# Editing a minibinder against a cupin domain-containing protein

The target, a cupin domain-containing protein from Alphaproteobacteria: MSKVNLAQKLALFDSHWDPKVIADYNGNDIMVVKFVGEFPFHKHEETDDFFLILEGEVILDQEGGHSITLGVGELCVIPRGIVHRPRAEHEAKVLLIEPHGIANSGDGNENMAAPKDWI

The starting binder, 72 residues long: GREELARWFDSLSDDERLELIRRASPDVSLEPGYQADALGFARRMADDMLGSDADDLSPRGFVRFLARRLRI

Structure prediction before any mutation:
Amino acid sequence: MSKVNLAQKLALFDSHWDPKVIADYNGNDIMVVKFVGEFPFHKHEETDDFFLILEGEVILDQEGGHSITLGVGELCVIPRGIVHRPRAEHEAKVLLIEPHGIANSGDGNENMAAPKDWI
Amino acid sequence: GREELARWFDSLSDDERLELIRRASPDVSLEPGYQADALGFARRMADDMLGSDADDLSPRGFVRFLARRLRI
């Protein structure tokens, strides 16, 4: 077992929209990511999304103009099939929890694990 | 190299660019009403990859670059 310090991990990268894996827990990746600007509207078909705000503010837009604003210490589980768009006016730091990815990026059945950036 | 990847991306049609996103993440579905958002995202990711220290500067490397980000 090893301790993870979130601030130390977040200091290792400057890229945005670029999730970094920091722990493995019960078949899930725990990741940290920096948001600024807008991610496209999308939905996940097979998995829920999990956003926990570590620093800053994130707005989650939904279809029809509805939005949820998340600040530090707030979280949202976005059910599969729900179209959403995360955005942040200023850089936000977010923790994600997501099942291990499917080992396929269009080439074949087995040769490509879902790509991860461990830090 | 970088010039080859940039020319390759610039040669793609809108439909081909959208297909790269679909291949990158089978779980992610981009809604038809948001294709302009998806195309803008593909352009931004190409620009980001060209400005990064990415090791695999090929079409396959770009799909993997997208796949990491489409986990969001």

The site is built largely from target loops. The binder's loop around positions 27 to 34 runs along target F41 to E46, while its C-terminal I72 sits among target W17, P19, F35, F39 and F51. Nearby binder arginines pair with acidic target residues.

All structures and binding effects here are computed, not measured. Each round edits the incumbent, the best design so far, and is compared with it.

## Round 1: Y34->I

Computed binding is essentially unchanged. In the binder's loop, tyrosine lies against target F41, E63 and V83, whereas the shorter isoleucine reaches only target F41. The extra reach seems to matter little here, and Y34 stays.

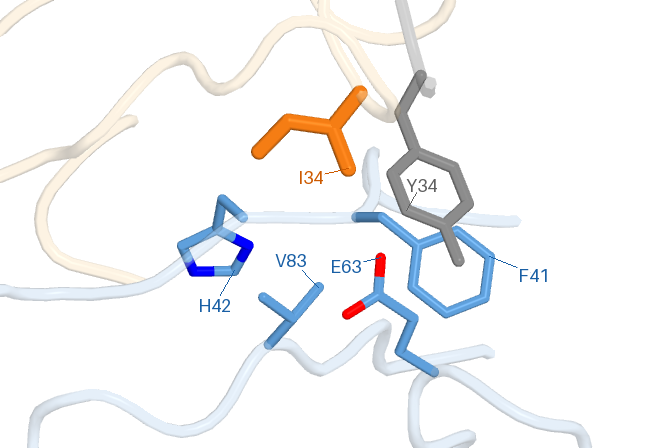
Y34->I near target F41, E63 and V83, with the old side chain gray, the new one orange and target residues blue. Each close-up shows one of several predicted models, with close polar atoms joined by dashes; the description keeps to bonds found in a majority of the models.

## Round 2: S29->P

The calculation favors this edit, and it is carried forward. Serine makes a backbone hydrogen bond with target K43 and also bonds to target E45. Proline, which has no backbone NH, only grazes target F41, H42 and V83.

The binder shifts, however. Its D27 trades hydrogen bonds with target E45 and E46 for backbone pairing with target K43, and its D37 gains a salt bridge to target R85. The benefit probably comes from this new seating.

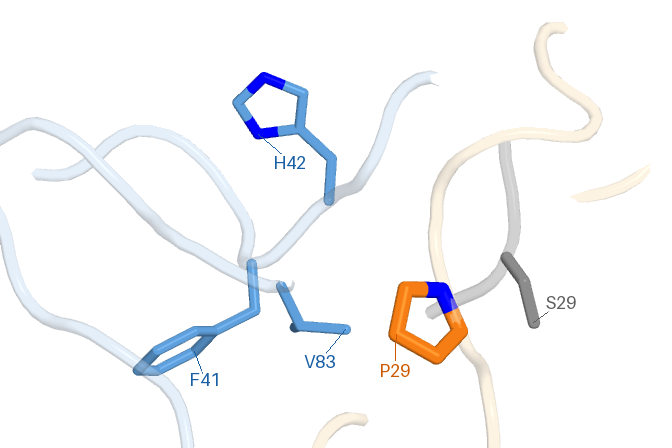
S29->P near target F41, H42 and V83, with the old binder laid onto the new pose.

## Round 3: D37->S/R44->M/D48->A

Computed binding goes up, making this the incumbent. All three positions are in the binder's third helix. S37 gives up aspartate's salt bridge to target R85 and hydrogen bond to the target F41 backbone. M44 exchanges a hydrogen bond to the target E38 backbone for packing on target W17, and position 48 has no stable contact either way. Flexible, nonpolar methionine suits an indole ring, but its contribution is not isolated.

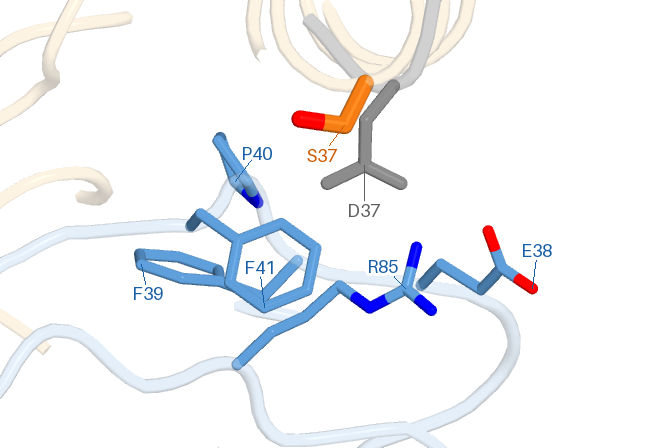
D37->S beside target E38, P40, F41 and R85.

## Round 4: R23->Q/R64->K/R69->E

This variant is predicted to bind far worse and is dropped. It has no reliable placement on the target. In the incumbent, binder R23 pairs through its backbone with target G106 and D107, R64 rests on target M112, and R69 lies against target W17 while forming a salt bridge with target D18. Glutamate at 69 would turn that attraction into repulsion, a plausible cause, though the other edits may contribute.

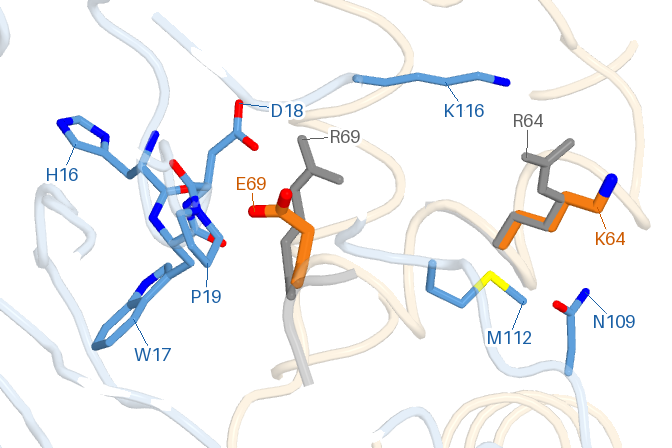
R69->E and R64->K near target W17, D18 and M112, with the variant laid onto the earlier pose.

## Round 5: R68->K

The calculation is indifferent, so R68 stays. Lysine at this fourth-helix position preserves the salt bridges to target D18 and D117, along with the like-charge proximity to target K20. It adds a hydrogen bond to the target P19 backbone without apparent benefit.

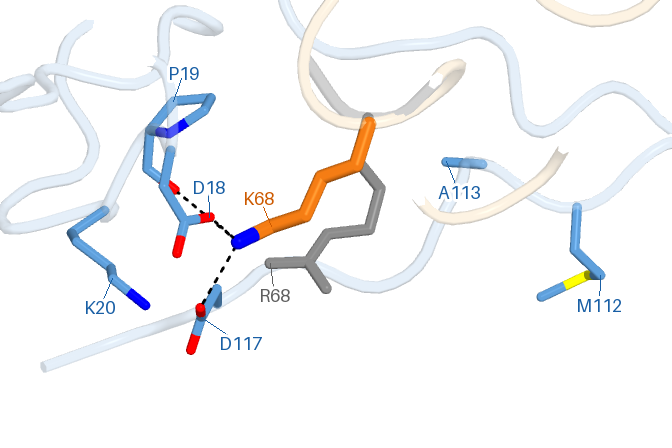
R68->K among target D18, P19, K20 and D117.

## Round 6: R23->Y/S37->L/R68->N

Computed binding holds about level, and the incumbent stands. Y23 leaves target G106 and D107 for target M112, while L37 packs on target E38, F41 and R85, where serine made little contact. N68 loses arginine's salt bridges and rests on target A114. Either those bridges are dispensable or the new packing compensates.

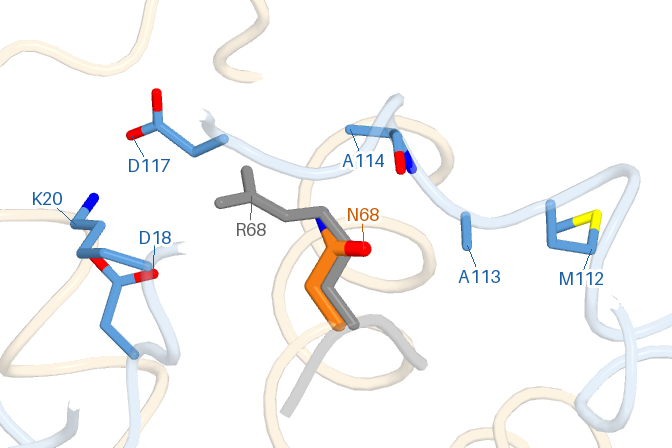
R68->N near target D18, A114 and D117.

## Round 7: R69->H

This edit is strongly disfavored by the calculation and is discarded, with no dependable pose emerging. Histidine is shorter than arginine and mostly neutral, so it probably cannot both cover target W17 and pair with target D18. As a lone edit, it shows that the prediction depends heavily on binder R69.

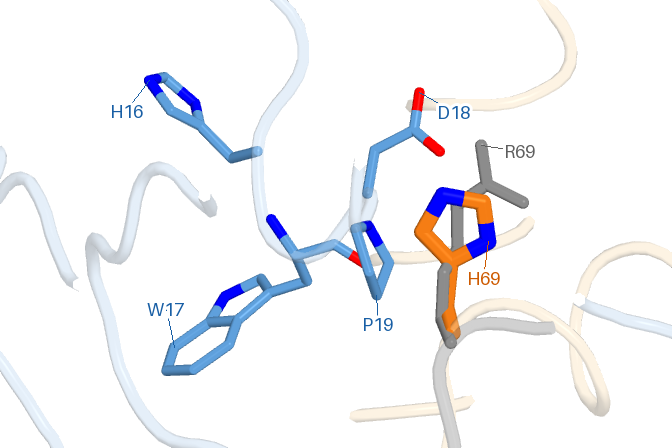
R69->H near target W17 and D18, with the variant laid onto the earlier pose.

## Round 8: R69->N/L70->F/I72->M

Computed binding drops sharply, and none of the edits is kept. The model cannot place this variant with confidence. Besides losing R69, the binder alters L70, which lies on target F39 and P40, and I72, which fills the pocket of target W17, P19, F35, F39, F51 and L96. Losing the arginine could suffice, so the two hydrophobic swaps cannot be judged.

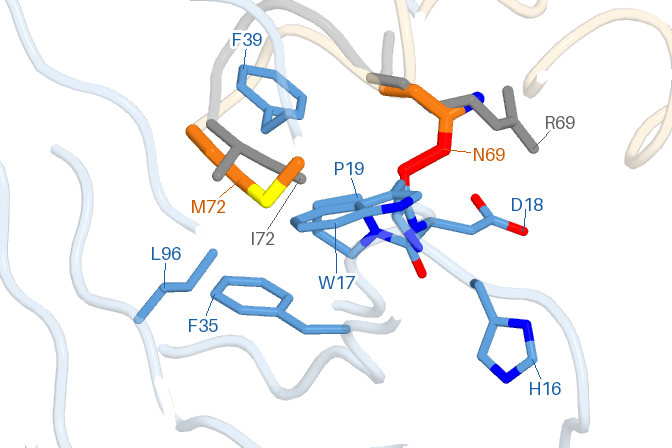
I72->M and R69->N near target W17, D18, F35, F39 and L96.

## Round 9: R23->L/P26->Q/D27->W

The prediction is for much worse binding, so the incumbent remains. In it, binder R23 and P26 meet the target's N104 to D107 stretch, and D27 hydrogen-bonds to target K43 and H44. Removing proline's rigidity or adding tryptophan's bulk might disturb this loop, but the variant has no trustworthy pose to check.

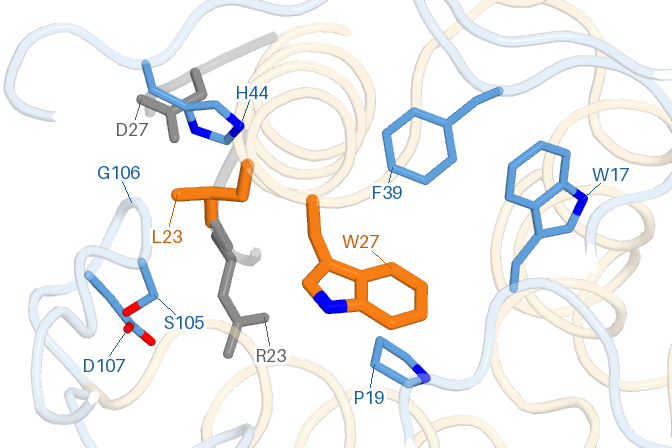
D27->W and R23->L near target H44, G106 and D107, with the variant laid onto the earlier pose.

## Round 10: R23->Y/D27->S/Y34->L

Computed binding goes down, and the set is rejected. Y23 again moves to target M112. S27 keeps the backbone pairing with target K43 but loses the hydrogen bond to target H44. L34 still touches target F41 but cannot replace tyrosine's hydrogen bond to target E63. These polar losses may add up, though no single edit can be blamed.

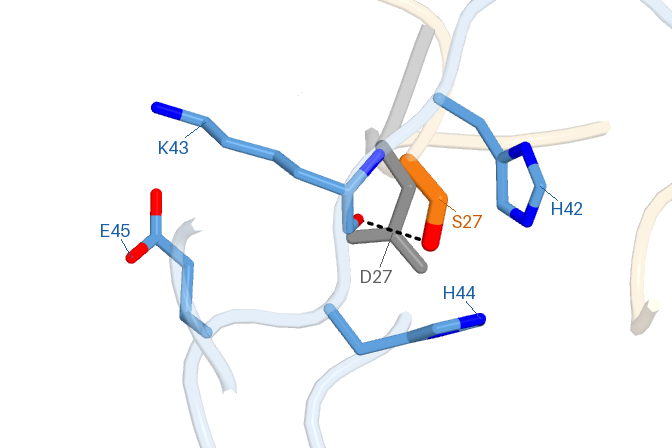
D27->S beside target K43 and H44.

## Round 11: A24->M/D27->N/R68->H

The calculation strongly disfavors this combination, which yields no credible pose and is set aside. Binder A24 just brushes target S105 and G106, where methionine may not fit. N27 removes a charge beside target K43 and H44, and H68 replaces the partner of target D18 and D117. The earlier contacts do not single out a cause.

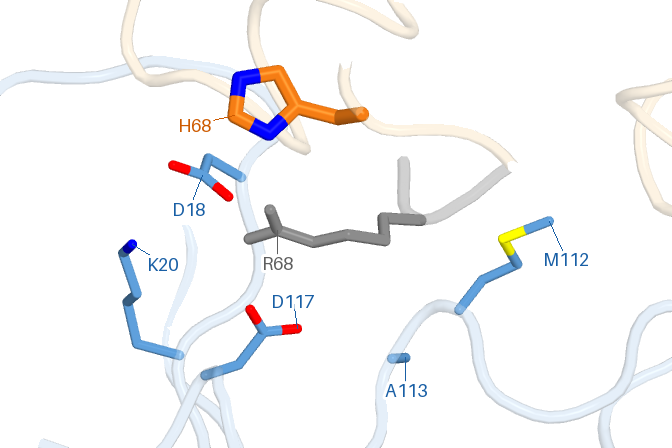
R68->H near target D18, K20 and D117, with the variant laid onto the earlier pose.

## Round 12: R68->W

Tryptophan here is predicted to bind far worse, so arginine stays. No convincing pose is found. The salt bridges to target D18 and D117 would be gone, but the N68 variant also lacked them and held level. A bulky ring is therefore a likelier problem than the missing charge.

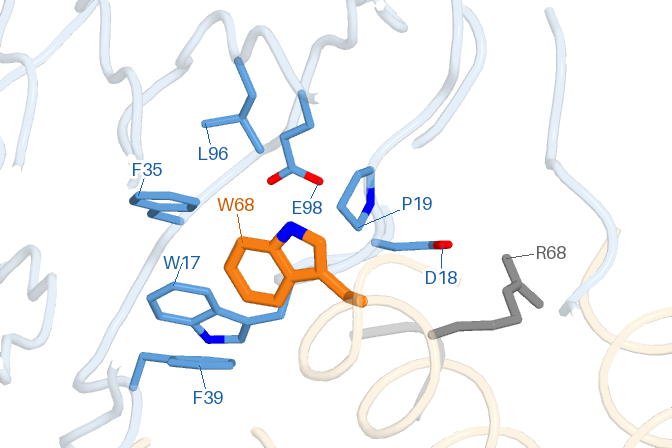
R68->W with target W17, D18, P19 and F39.

## Round 13: P29->F/D47->E/G51->A

Computed binding rises sharply, and this becomes the incumbent. Where proline made only glancing contact, F29 packs on target F41, E63 and V83 and makes a backbone hydrogen bond with target F41. Binder Y34 now bonds to the target G64 backbone instead of target E63.

Positions 47 and 51 have no lasting target contact before or after. The aromatic ring and restored backbone NH at 29 are the likeliest explanation, although E47 and A51 could help by stabilizing the third helix.

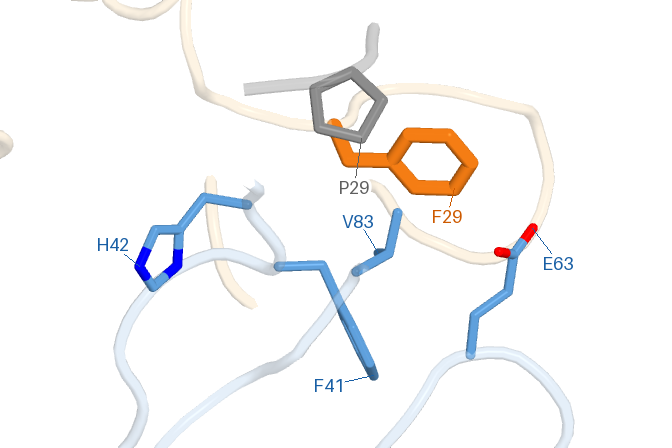
P29->F beside target F41, E63 and V83.

## Round 14: A67->L/L70->N/R71->K

These edits are heavily disfavored by the calculation and are dropped. L67, like alanine, hardly contacts the target. K71 engages more than arginine did, packing on target P19 and M31 and forming a salt bridge with target E98. Polar N70, however, leaves target F39 and P40 for target N104, and binder S37 loses its hydrogen bonds to target E38 and R85. Those losses plausibly outweigh the new ion pair.

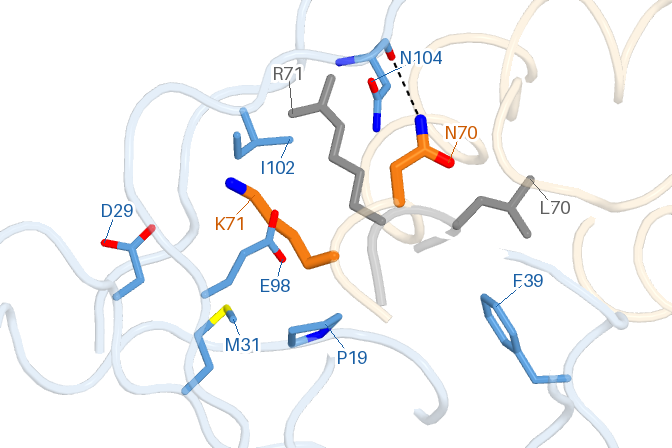
R71->K and L70->N near target M31, F39, E98 and N104.

## Round 15: P26->N/R64->I/R69->Q

Computed binding falls steeply, leaving the incumbent in place. N26 gains hydrogen bonds to the backbone of target N104 and S105, while I64 swaps a hydrogen bond to target N111 for packing on target M112. Q69 still touches target D18 but loses the salt bridge and the contact with target W17. That fits the other replacements of R69, without isolating it.

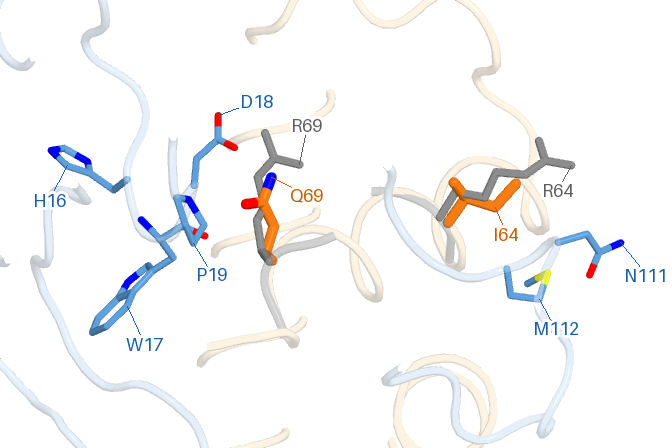
R69->Q and R64->I near target W17, D18, N111 and M112.

## Round 16: F41->L

The variant is predicted to bind much worse and is not kept. Binder F41, in the third helix, spans target W17, F39 and P40, but leucine misses target W17. The pose also shifts, with binder D27 slipping from target K43 back to target E45 and E46. The larger ring appears to help seat the whole binder.

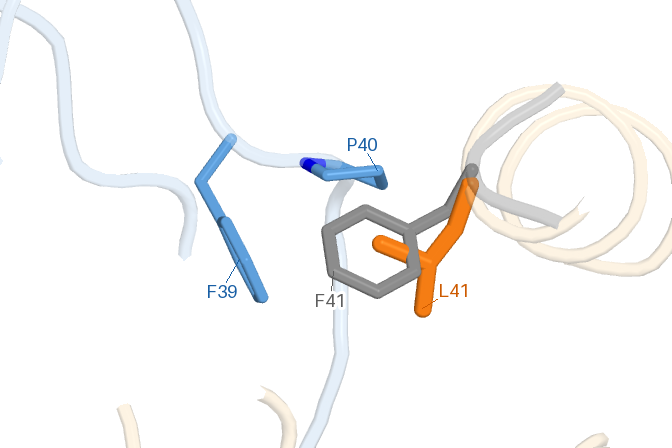
F41->L beside target F39 and P40, with the old binder laid onto the new pose.

## Round 17: F29->Y/F41->R/M45->W

The calculation disfavors this set by a wide margin, and it is abandoned without a reliable pose. Y29 adds a hydroxyl to the ring beside target F41 and V83, R41 brings charge to the nonpolar patch around target F39, and W45 enlarges a residue lying on target W17. Given the leucine result, losing binder F41 is a reasonable suspect.

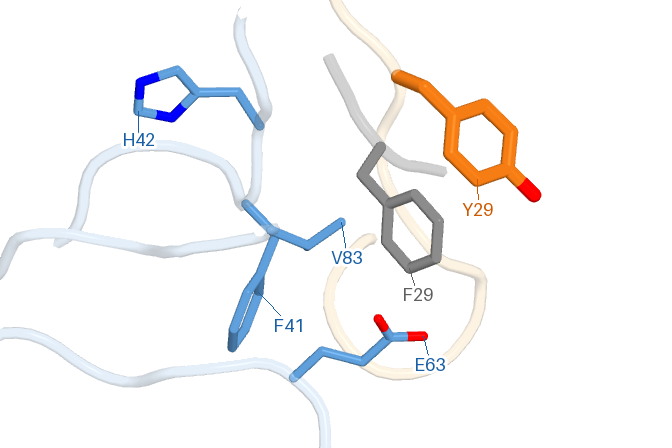
F29->Y near target F41, E63 and V83, with the variant laid onto the earlier pose.

## Round 18: R69->W

Computed binding goes far down, and R69 is retained. The model finds no secure placement. Tryptophan could in principle stack with target W17, but it offers no charge to target D18, suggesting that bulk cannot replace this salt bridge.

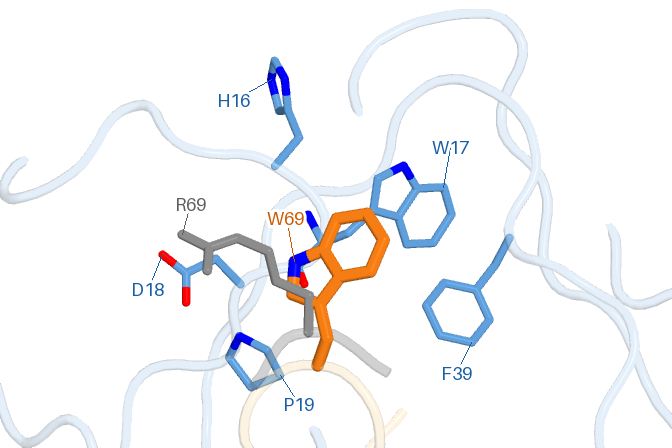
R69->W near target W17, D18 and P19.

## Round 19: D27->Y

Predicted binding is about the same, so D27 stays. Tyrosine keeps the backbone pairing with target K43 and packs on target H44 without hydrogen-bonding to it. The backbone may matter more than the side chain here, and a ring at 27 is not in itself enough to explain round 9.

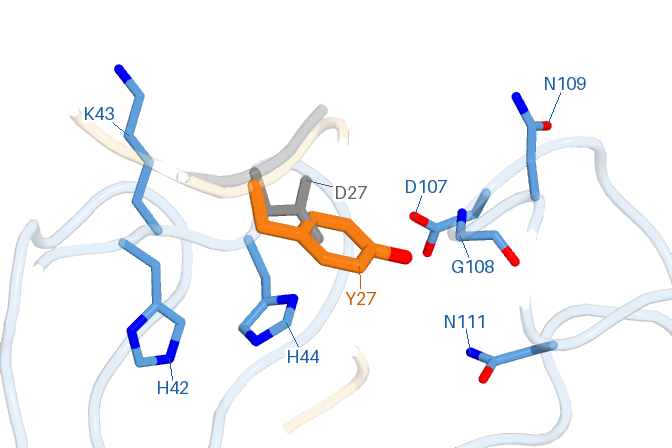
D27->Y near target H42, K43 and H44.

## What this target wants from a binder

The best design comes from round 13 and is predicted to bind far better than the start, with a confidently modelled interface. It carries S29->F/D37->S/R44->M/D47->E/D48->A/G51->A.

Final sequence: GREELARWFDSLSDDERLELIRRASPDVFLEPGYQASALGFARMMAEAMLASDADDLSPRGFVRFLARRLRI

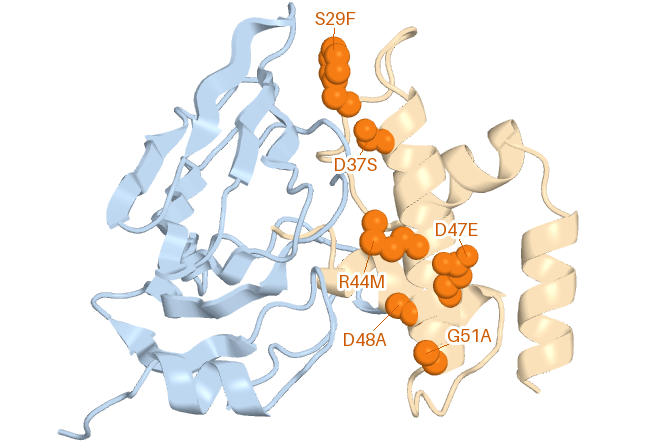
The final complex, with the target pale blue, the binder pale orange and side chains that differ from the start as orange spheres.

The predictions favor nonpolar coverage of target W17, F39 and P40, supplied by binder F41, M44, M45 and L70. Binder I72 fills the adjoining pocket and hydrogen-bonds through its backbone to target H42 and H44, though it was never edited alone. The clearest preferences are phenylalanine at binder 41 and arginine at binder 69, which combines packing on target W17 with a salt bridge to target D18.

In the binder's loop, the calculation favors designs with phenylalanine at 29, against target F41, E63 and V83, and backbone pairing from 27 and 29 to target K43 and F41. Binder positions 27, 34 and 68 each tolerate some substitution.

The predictions argue against replacing binder R69, shrinking binder F41 or putting tryptophan at binder 68 and, less certainly, against making binder 70 polar. New polar contacts elsewhere do not rescue the variants that give up the R69 or L70 contacts.